# Designing an antibody against a Streptomyces nitroreductase/quinone reductase family protein

Target sequence: MTSSIEEIITRFRANGGEVGGPFAGKHILLLHTVGRRSGQPLVNPLLYLTEGEALVVAGVNGGAEHDPQWVADLVAAGRATVELPDRQVVVRPYVLRGGDEYDRLYVRLLEYWSDLRAYSARAPRTIPIIKLERLAPAGCRVA

Starting antibody Fv, numbered sequentially along each chain: VH: QVQLVQSGAEVKKPGSSVKVSCKVSGGSIRSYFINWVRQAPGQGLEWMGRIAPFVGIANYAQKFQGRVTITADESTSTAYMELSSLRSEDTAVYYCARNDLPFALDIWGQGTMVTVSS VL: DIQMTQSPSSLSASVGDRVTITCQASQDIYTNLNWYQHKPGKAPNLLISDATSLQTGVPSRFSGSGSGTHFTFTISSLQPEDIATYYCQHLNNRRPATFGQGTKLEIK

The predicted pose of the binder on its target:
């Protein structure tokens, strides 16, 4: 049974980042976005891997026809807060939809999370990969 | 507007237990952690533990592990803290507090005085 | 567990003075540090979250700074209603929450 997004978020927060189920042993972050039309705050649990100081996520949306809403919301805002189990960081998105860097990161994500292959095959689009680069403010601007 | 309303003051004998309630009004308990913090006379604030009511997961400060049980009832929007094997040093004001932000206690209950005396 | 050490334990100052309280964490806690005001007979009141973020309705004379292990709380111009005990506090999803021992602020 697939847990609700609300349950995933609550388990993340209650268990120091561990969600369990199909994500046992996986690294999860909570991406905080604001709906670009509604203005409503949203929290998006995402699998991620680390590359240097960047956090790397994918817009899988279960292999659906369209990107998940958070991709467009994130791009429109130009920044977001990422909630990790032990801290929050402010990030800027870089969206990749092809090319050598995309291919390399796709392979890394696939090795980390093999289900990505099935979702990629189902999706009638290229699954976007988003690099979330930490903004390094002078001392007091980290959210 | 969310408020946390606690049960009334209690006088207890050493060795007994106390159960303090914390009702969330004006909102849902579902997505919040409900934390318990106490202050003994002349002492600082001391975090005891918390519960995530939606998933029923509680975490406890090591000092209280084995003596404290924190529970919640979603149907009544109420969290509970039970402290067993009471001693005189457990005399304190006990607060519940919500964290809506992941890392801060932004709304507090009014406090419940628990007096442990022979 | 993470230990939080506040300095000073108590402080006397005059109305209009600049007041500074420090808090040191035993380990890197990034910006996960909050400041609370606690007056006798009342519940604690969150003033500052995430090291620097002033809560809605909190006067601008209150501020916080720092990251990592060393944090500072400042009242730029002390008012009579600021008499209280102030606490720093660390809380995240992975580690047990901890409060500093508090700083009692009094008027000279």
């Amino acid at each position: 049974m697939t847990s609700s997004i609300e349950e995933i978020i609550t388990r993340f927060r209650a268990n120091g980042g561990e969600v369990g189920g199909p994500f046992a042993g996986k690294h999860i972050l909570l991406l905080h976005t604001v709906g670009r039309r509604s203005g409503q705050p949203l929290v998006n649990p995402l699998l991620y891997l680390t590359e240097g100081e960047a956090l790397v996520v994918a817009g899988v949306n279960g292999g659906a026809e369209h990107d998940p809403q958070w991709v467009a919301d994130l791009v429109a805002a130009g920044r977001a807060t990422v909630e990790l189990p032990d801290r929050q960081v402010v990030v800027r998105p870089y969206v990749l939809r092809g090319g050598d860097e995309y291919d390399r990161l796709y392979v890394r994500l696939l090795e980390y999370w093999s289900d990505l292959r099935a979702y990629s095959a189902r999706a009638p689009r290229t699954i976007p990969i988003i690099k979330l680069e930490r903004l390094a403010p002078a001392g007091c601007r980290v959210a | 507007q969310v408020q946390l309303v606690q049960s009334g003051a209690e006088v207890k004998k050493p060795g007994s237990s106390v159960k303090v309630s914390c009702k969330v009004s004006g909102g849902s308990i579902r997505s919040y952690f409900i934390n318990w913090v106490r202050q003994a006379p002349g002492q600082g604030l001391e975090w005891m533990g918390r519960i995530a009511p939606f998933v029923g997961i509680a975490n406890y400060a090591q000092k209280f592990q084995g003596r404290v049980t924190i529970t919640a009832d979603e149907s009544t929007s109420t969290a509970y803290m039970e402290l067993s094997s009471l001693r005189s040093e457990d005399t304190a004001v006990y607060y519940c507090a919500r964290n809506d932000l992941p890392f801060a206690l932004d709304i507090w209950g009014q406090g419940t005085m628990v007096t442990v005396s022979s | 567990d993470i230990q939080m050490t506040q300095s000073p334990s108590s402080l006397s100052a005059s109305v209009g003075d600049r007041v500074t309280i420090t808090c040191q964490a035993s380990q890197d806690i990034y910006t996960n540090l909050n400041w609370y005001q606690h007056k006798p007979g009342k519940a604690p009141n969150l003033l500052i979250s995430d090291a620097t973020s002033l809560q809605t309705g909190v006067p601008s004379r209150f501020s916080g700074s720092g990251s990592g292990t060393h944090f500072t709380f400042t009242i730029s111009s002390l008012q009579p209603e600021d008499i209280a005990t102030y606490y720093c506090q660390h809380l995240n999803n992975r580690r047990p929450a901890t409060f500093g021992q508090g700083t009692k602020l009094e008027i000279k």

All structures and binding outcomes here are predicted rather than measured.

## Mutant 1

Q: VL D50 grazes target Q88. What does D to M at position 50 do to the starting design, our first template?

A: Predicted binding is about the same, so the template stays. M50 finds no steady partner, VL N92 loses its hydrogen bond to target D86, and VL N93 stops packing on target P85.

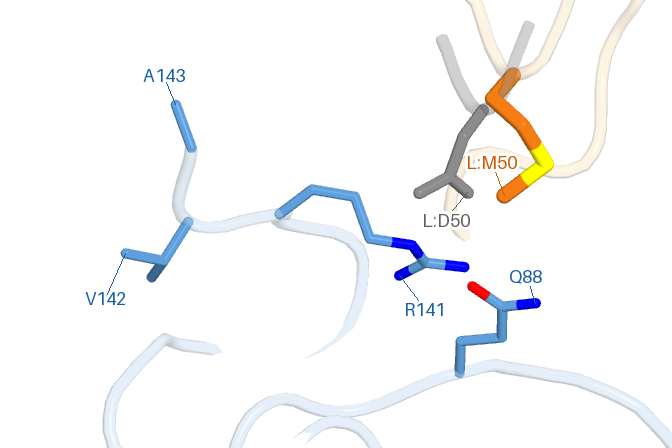
VL D to M at position 50 near target Q88 and R141, with the old side chain gray, the new orange and target residues blue. Throughout, dashed lines are the polar contacts of just the one model drawn; the text follows the consensus of the predictions, so the two can differ.

## Mutant 2

Q: VL N32 hydrogen-bonds to the target D86 backbone; VL R94 bonds to the target G16 backbone and touches P85. What follows from N to E at position 32 with R to P at position 94?

A: A far weaker binder is expected, with no reliable docking. Glutamate may repel target D86, or proline may distort the antibody loop.

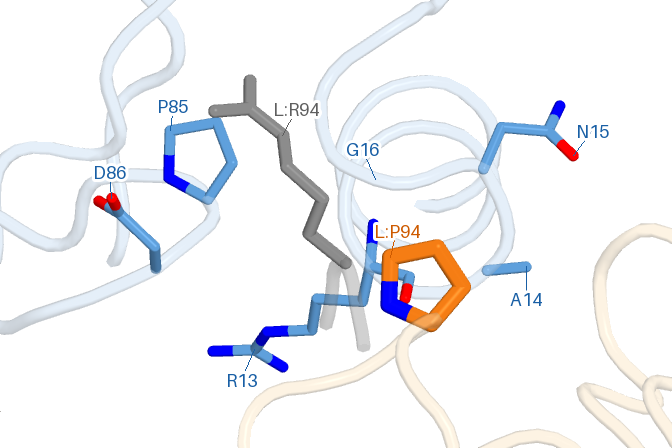
VL R to P at position 94, overlaid on the template pose near target G16, P85 and D86.

## Mutant 3

Q: VH F54 rests on target E6, E7 and T10, and VH P102 on target E83. How do F to W at position 54 and P to F at position 102 fare?

A: The calculation strongly disfavors them and settles on no clear pose. Either larger side chain could crowd the interface.

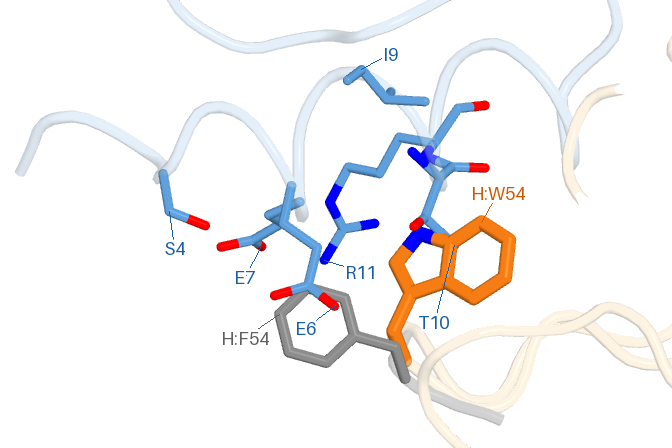
VH F to W at position 54, overlaid on the template pose near target E6, E7 and T10.

## Mutant 4

Q: VL D50 skims target Q88, while VL R94 meets target G16 and P85. What about D to Y at position 50 plus R to I at position 94?

A: Expected binding hardly moves, and the template stands. Y50 still only skims Q88. I94 lies against target G16, P85 and D86, so packing may replace the lost hydrogen bond.

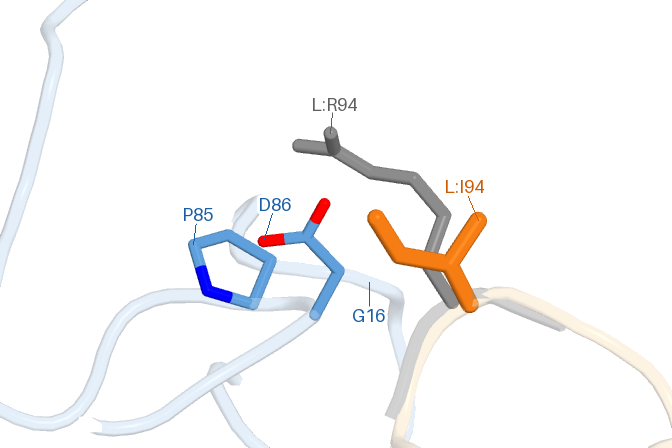
VL R to I at position 94 beside target G16, P85 and D86.

## Mutant 5

Q: VH F33 covers target R13 and A14; VL T52 has no steady contact. What comes of F to I at position 33 and T to Y at position 52?

A: This mutant is expected to be a stronger binder and becomes the template. I33 keeps both contacts, Y52 makes none, and VH R50 gains a hydrogen bond to the target A14 backbone. The smaller isoleucine may make room for it, though neither change is tested alone.

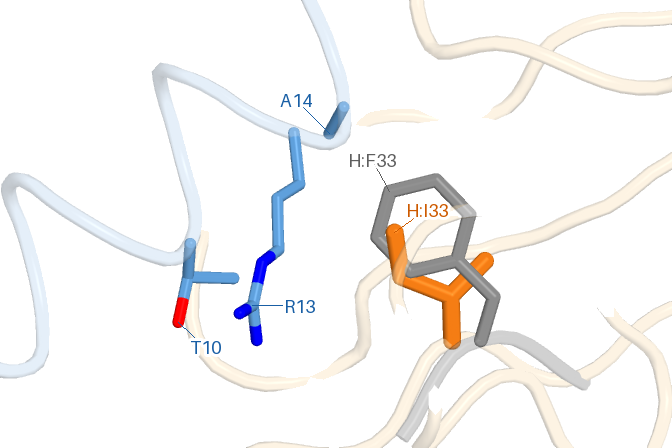
VH F to I at position 33 beside target R13 and A14.

## Mutant 6

Q: VL Y30 touches target R87. VL N93 packs on target R13 and P85 and hydrogen-bonds to E83 and, through its backbone, G16 and P85. What happens with Y to S at position 30 and N to L at position 93?

A: The pair is heavily disfavored by the calculation, and its pose is uncertain. Leucine cannot reproduce asparagine's side-chain bond, and serine offers little packing surface; either may matter.

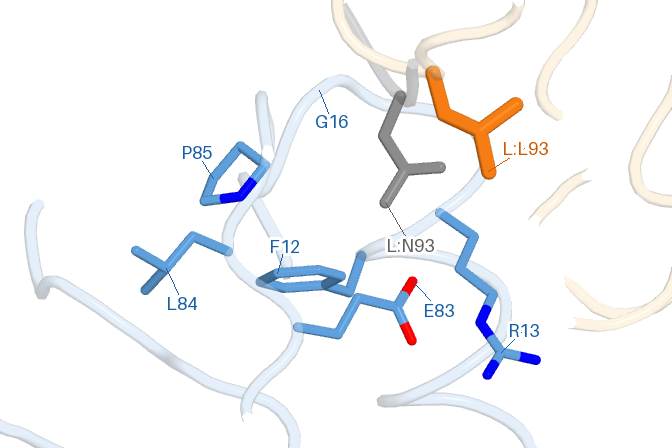
VL N to L at position 93, overlaid on the template pose near target R13, G16, E83 and P85.

## Mutant 7

Q: VH A52 brushes target T10 and A14, and VH P102 sits against target E83 and Q88. What is the effect of A to L at position 52 with P to E at position 102?

A: Expect a much weaker binder, without a dependable pose. Leucine may not fit, and glutamate would face the like-charged E83.

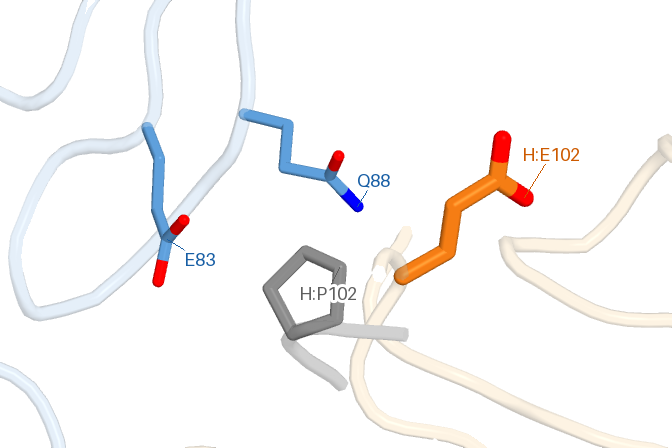
VH P to E at position 102, overlaid on the template pose near target E83 and Q88.

## Mutant 8

Q: VH I33 packs against target R13 and A14. How does I to N at position 33 compare?

A: The calculation disfavors it. N33 only grazes R13, and VH R50 loses its bond to A14. This single change suggests that the spot prefers a nonpolar side chain.

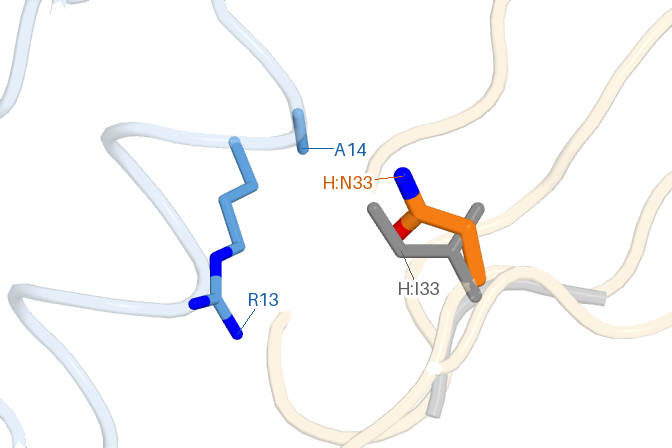
VH I to N at position 33 near target R13 and A14.

## Mutant 9

Q: VH N99 has no lasting target contact. What does N to R at position 99 do?

A: It is favored by the calculation, giving a new template. R99 forms a salt bridge with target E83, packs on target R13 and hydrogen-bonds to its backbone, apparently outweighing the repulsion between the arginines. VL N93 adds contacts with target F12 and L84, while VL R94 trades its G16 bond for a backbone bond with target P85.

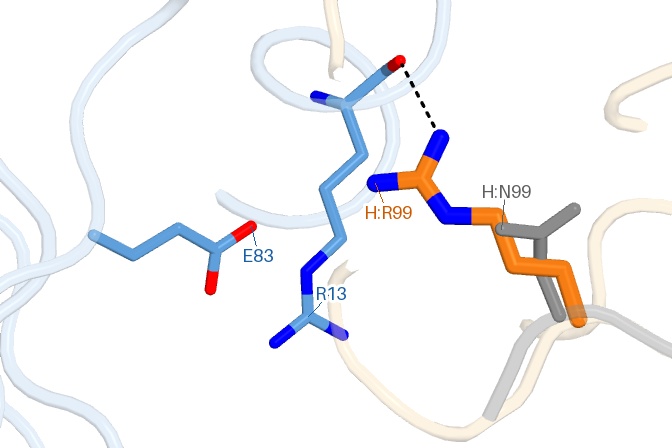
VH N to R at position 99 beside target R13 and E83.

## Mutant 10

Q: VH S31 hydrogen-bonds to target E6, and VH I33 touches target R13 and A14. What about S to T at position 31 and I to L at position 33?

A: The calculation sees little difference, leaving the template in place. T31 touches E6 without the bond, and L33 touches only R13. VL R94 regains its bond to target G16, perhaps compensating.

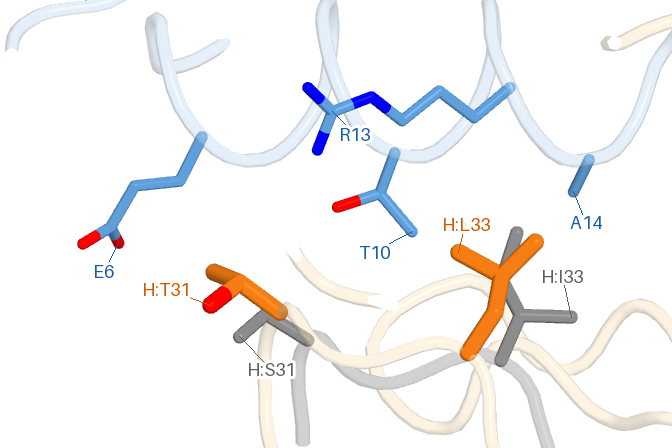
VH S to T at position 31 and I to L at position 33 near target E6, R13 and A14.

## Mutant 11

Q: VH F103 spans target E83, R87 and Q88; VL N92 hydrogen-bonds to the target D86 backbone. How do F to V at position 103 and N to Q at position 92 perform?

A: A far weaker binder is predicted, with no trustworthy placement. Valine may be too small for this surface, or glutamine too long for the bond.

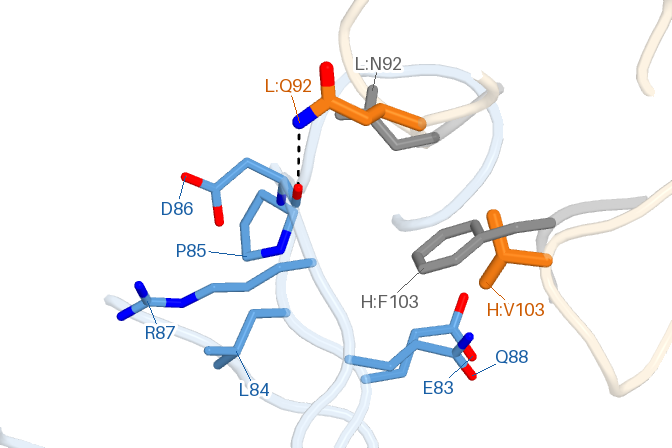
VH F to V at position 103 and VL N to Q at position 92, shown with target E83 through Q88.

## Mutant 12

Q: VH V55 lies on target T10 and R11; VL S53 has no steady partner. What results from V to F at position 55 and S to F at position 53?

A: The calculation disfavors this mutant by a wide margin. F55 adds target E7 and F53 reaches target R141, but VH F54 leaves target E6 and T10, and VH R50 loses its A14 bond. The ring at 55 may displace its neighbour.

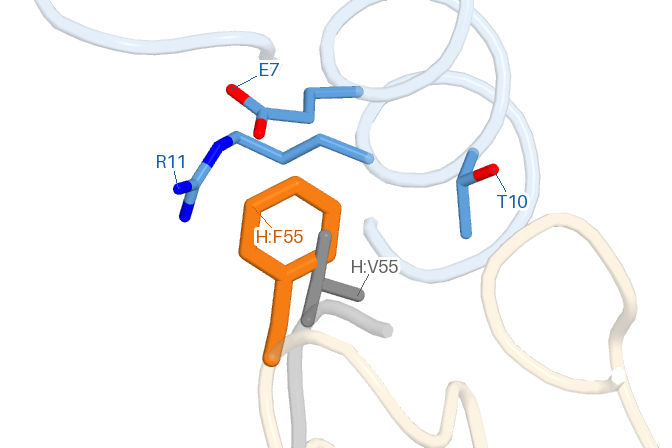
VH V to F at position 55 beside target E7, T10 and R11.

## Mutant 13

Q: Starting again from the unpaired VL S53, what does S to E at position 53 do?

A: Predicted strength is essentially unchanged, and the template remains. E53 forms a salt bridge with target R141, which may be too exposed to water to contribute much.

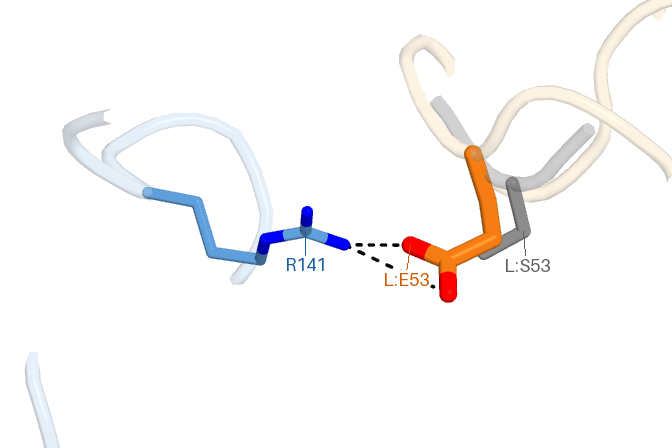
VL S to E at position 53 beside target R141.

## Mutant 14

Q: VH R50 bonds to the target A14 backbone, and VH F103 packs on target E83, R87 and Q88. What follows R to H at position 50 with F to R at position 103?

A: A weaker binder is expected. H50 barely reaches A14, although VH N59 takes over the bond. R103 hydrogen-bonds to Q88 but abandons E83 and R87, and VH R30 loses its salt bridge with target E6. Reduced packing is a plausible cause.

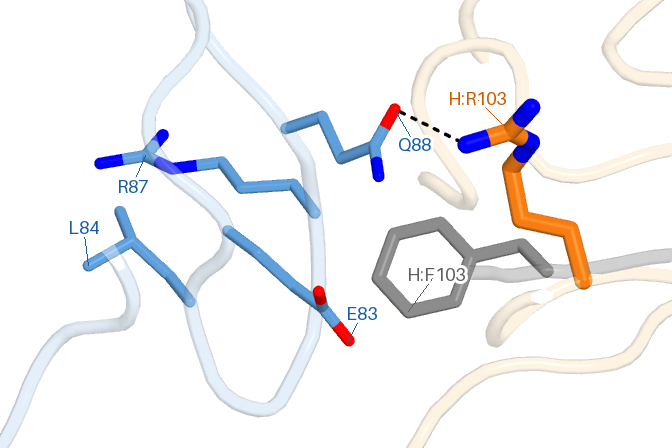
VH F to R at position 103 near target E83, R87 and Q88.

## Mutant 15

Q: VH I57 contacts target A14 and N15, and VL Y30 contacts target R87. How do I to V at position 57 and Y to Q at position 30 compare?

A: They are disfavored by the calculation. The shorter V57 hardly reaches its partners. Q30 still touches R87, but VL N32 loses its bond to target D86. Either loss could be responsible.

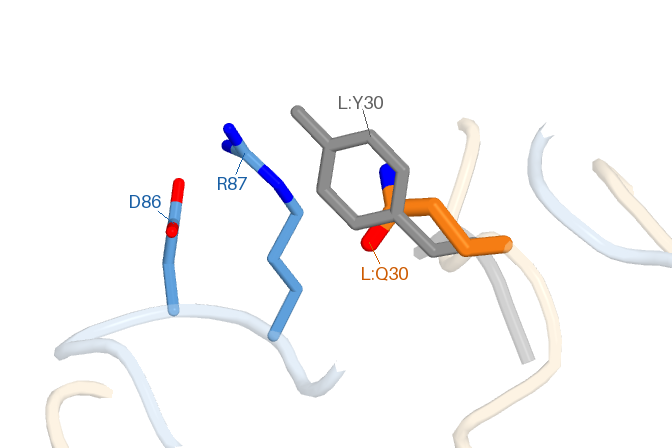
VL Y to Q at position 30 near target D86 and R87.

## Mutant 16

Q: VH F54 packs on target E6, E7 and T10, while VH D100 grazes target R13. What happens with F to L at position 54 and D to G at position 100?

A: The mutant is expected to be a stronger binder and replaces the template. L54 keeps those contacts, G100 makes none, and VH V55 gains target E7. Leucine may fit the helix better, or glycine may relax the antibody loop; their effects are not separated.

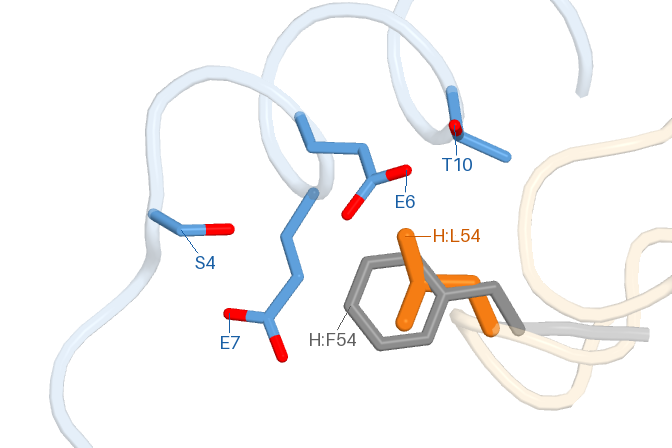
VH F to L at position 54 beside target E6, E7 and T10.

## What the predictions favor

Mutant 16 is the best design, expected to be a far stronger binder than the start, with a confidently predicted interface. It carries VH I33, L54, R99 and G100, plus VL Y52.

Final sequence: VH: QVQLVQSGAEVKKPGSSVKVSCKVSGGSIRSYIINWVRQAPGQGLEWMGRIAPLVGIANYAQKFQGRVTITADESTSTAYMELSSLRSEDTAVYYCARRGLPFALDIWGQGTMVTVSS VL: DIQMTQSPSSLSASVGDRVTITCQASQDIYTNLNWYQHKPGKAPNLLISDAYSLQTGVPSRFSGSGSGTHFTFTISSLQPEDIATYYCQHLNNRRPATFGQGTKLEIK

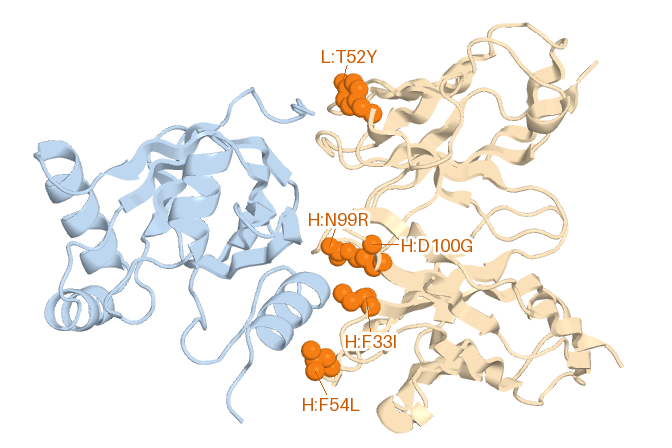
The final complex, with the target pale blue, the antibody pale orange and changed side chains as orange spheres.

Along the target helix from E6 to A14, the predictions favor moderately sized nonpolar side chains at VH 33, 54, 55 and 57, with VH R50 bonding to the A14 backbone. Around target E83 to Q88, they favor arginine at VH 99, the only gain traced to a single change. They also support keeping VH P102, the rings of VH F103 and VL Y30, and the hydrogen-bonding asparagines at VL 32, 92 and 93, though this evidence comes from paired changes.

VL 50 and 94 tolerate some variation, and a salt bridge from VL 53 to target R141 adds little. Avoid asparagine at VH 33, and be wary of extra bulk against the helix, acids facing target E83 or D86, and proline at VL 94.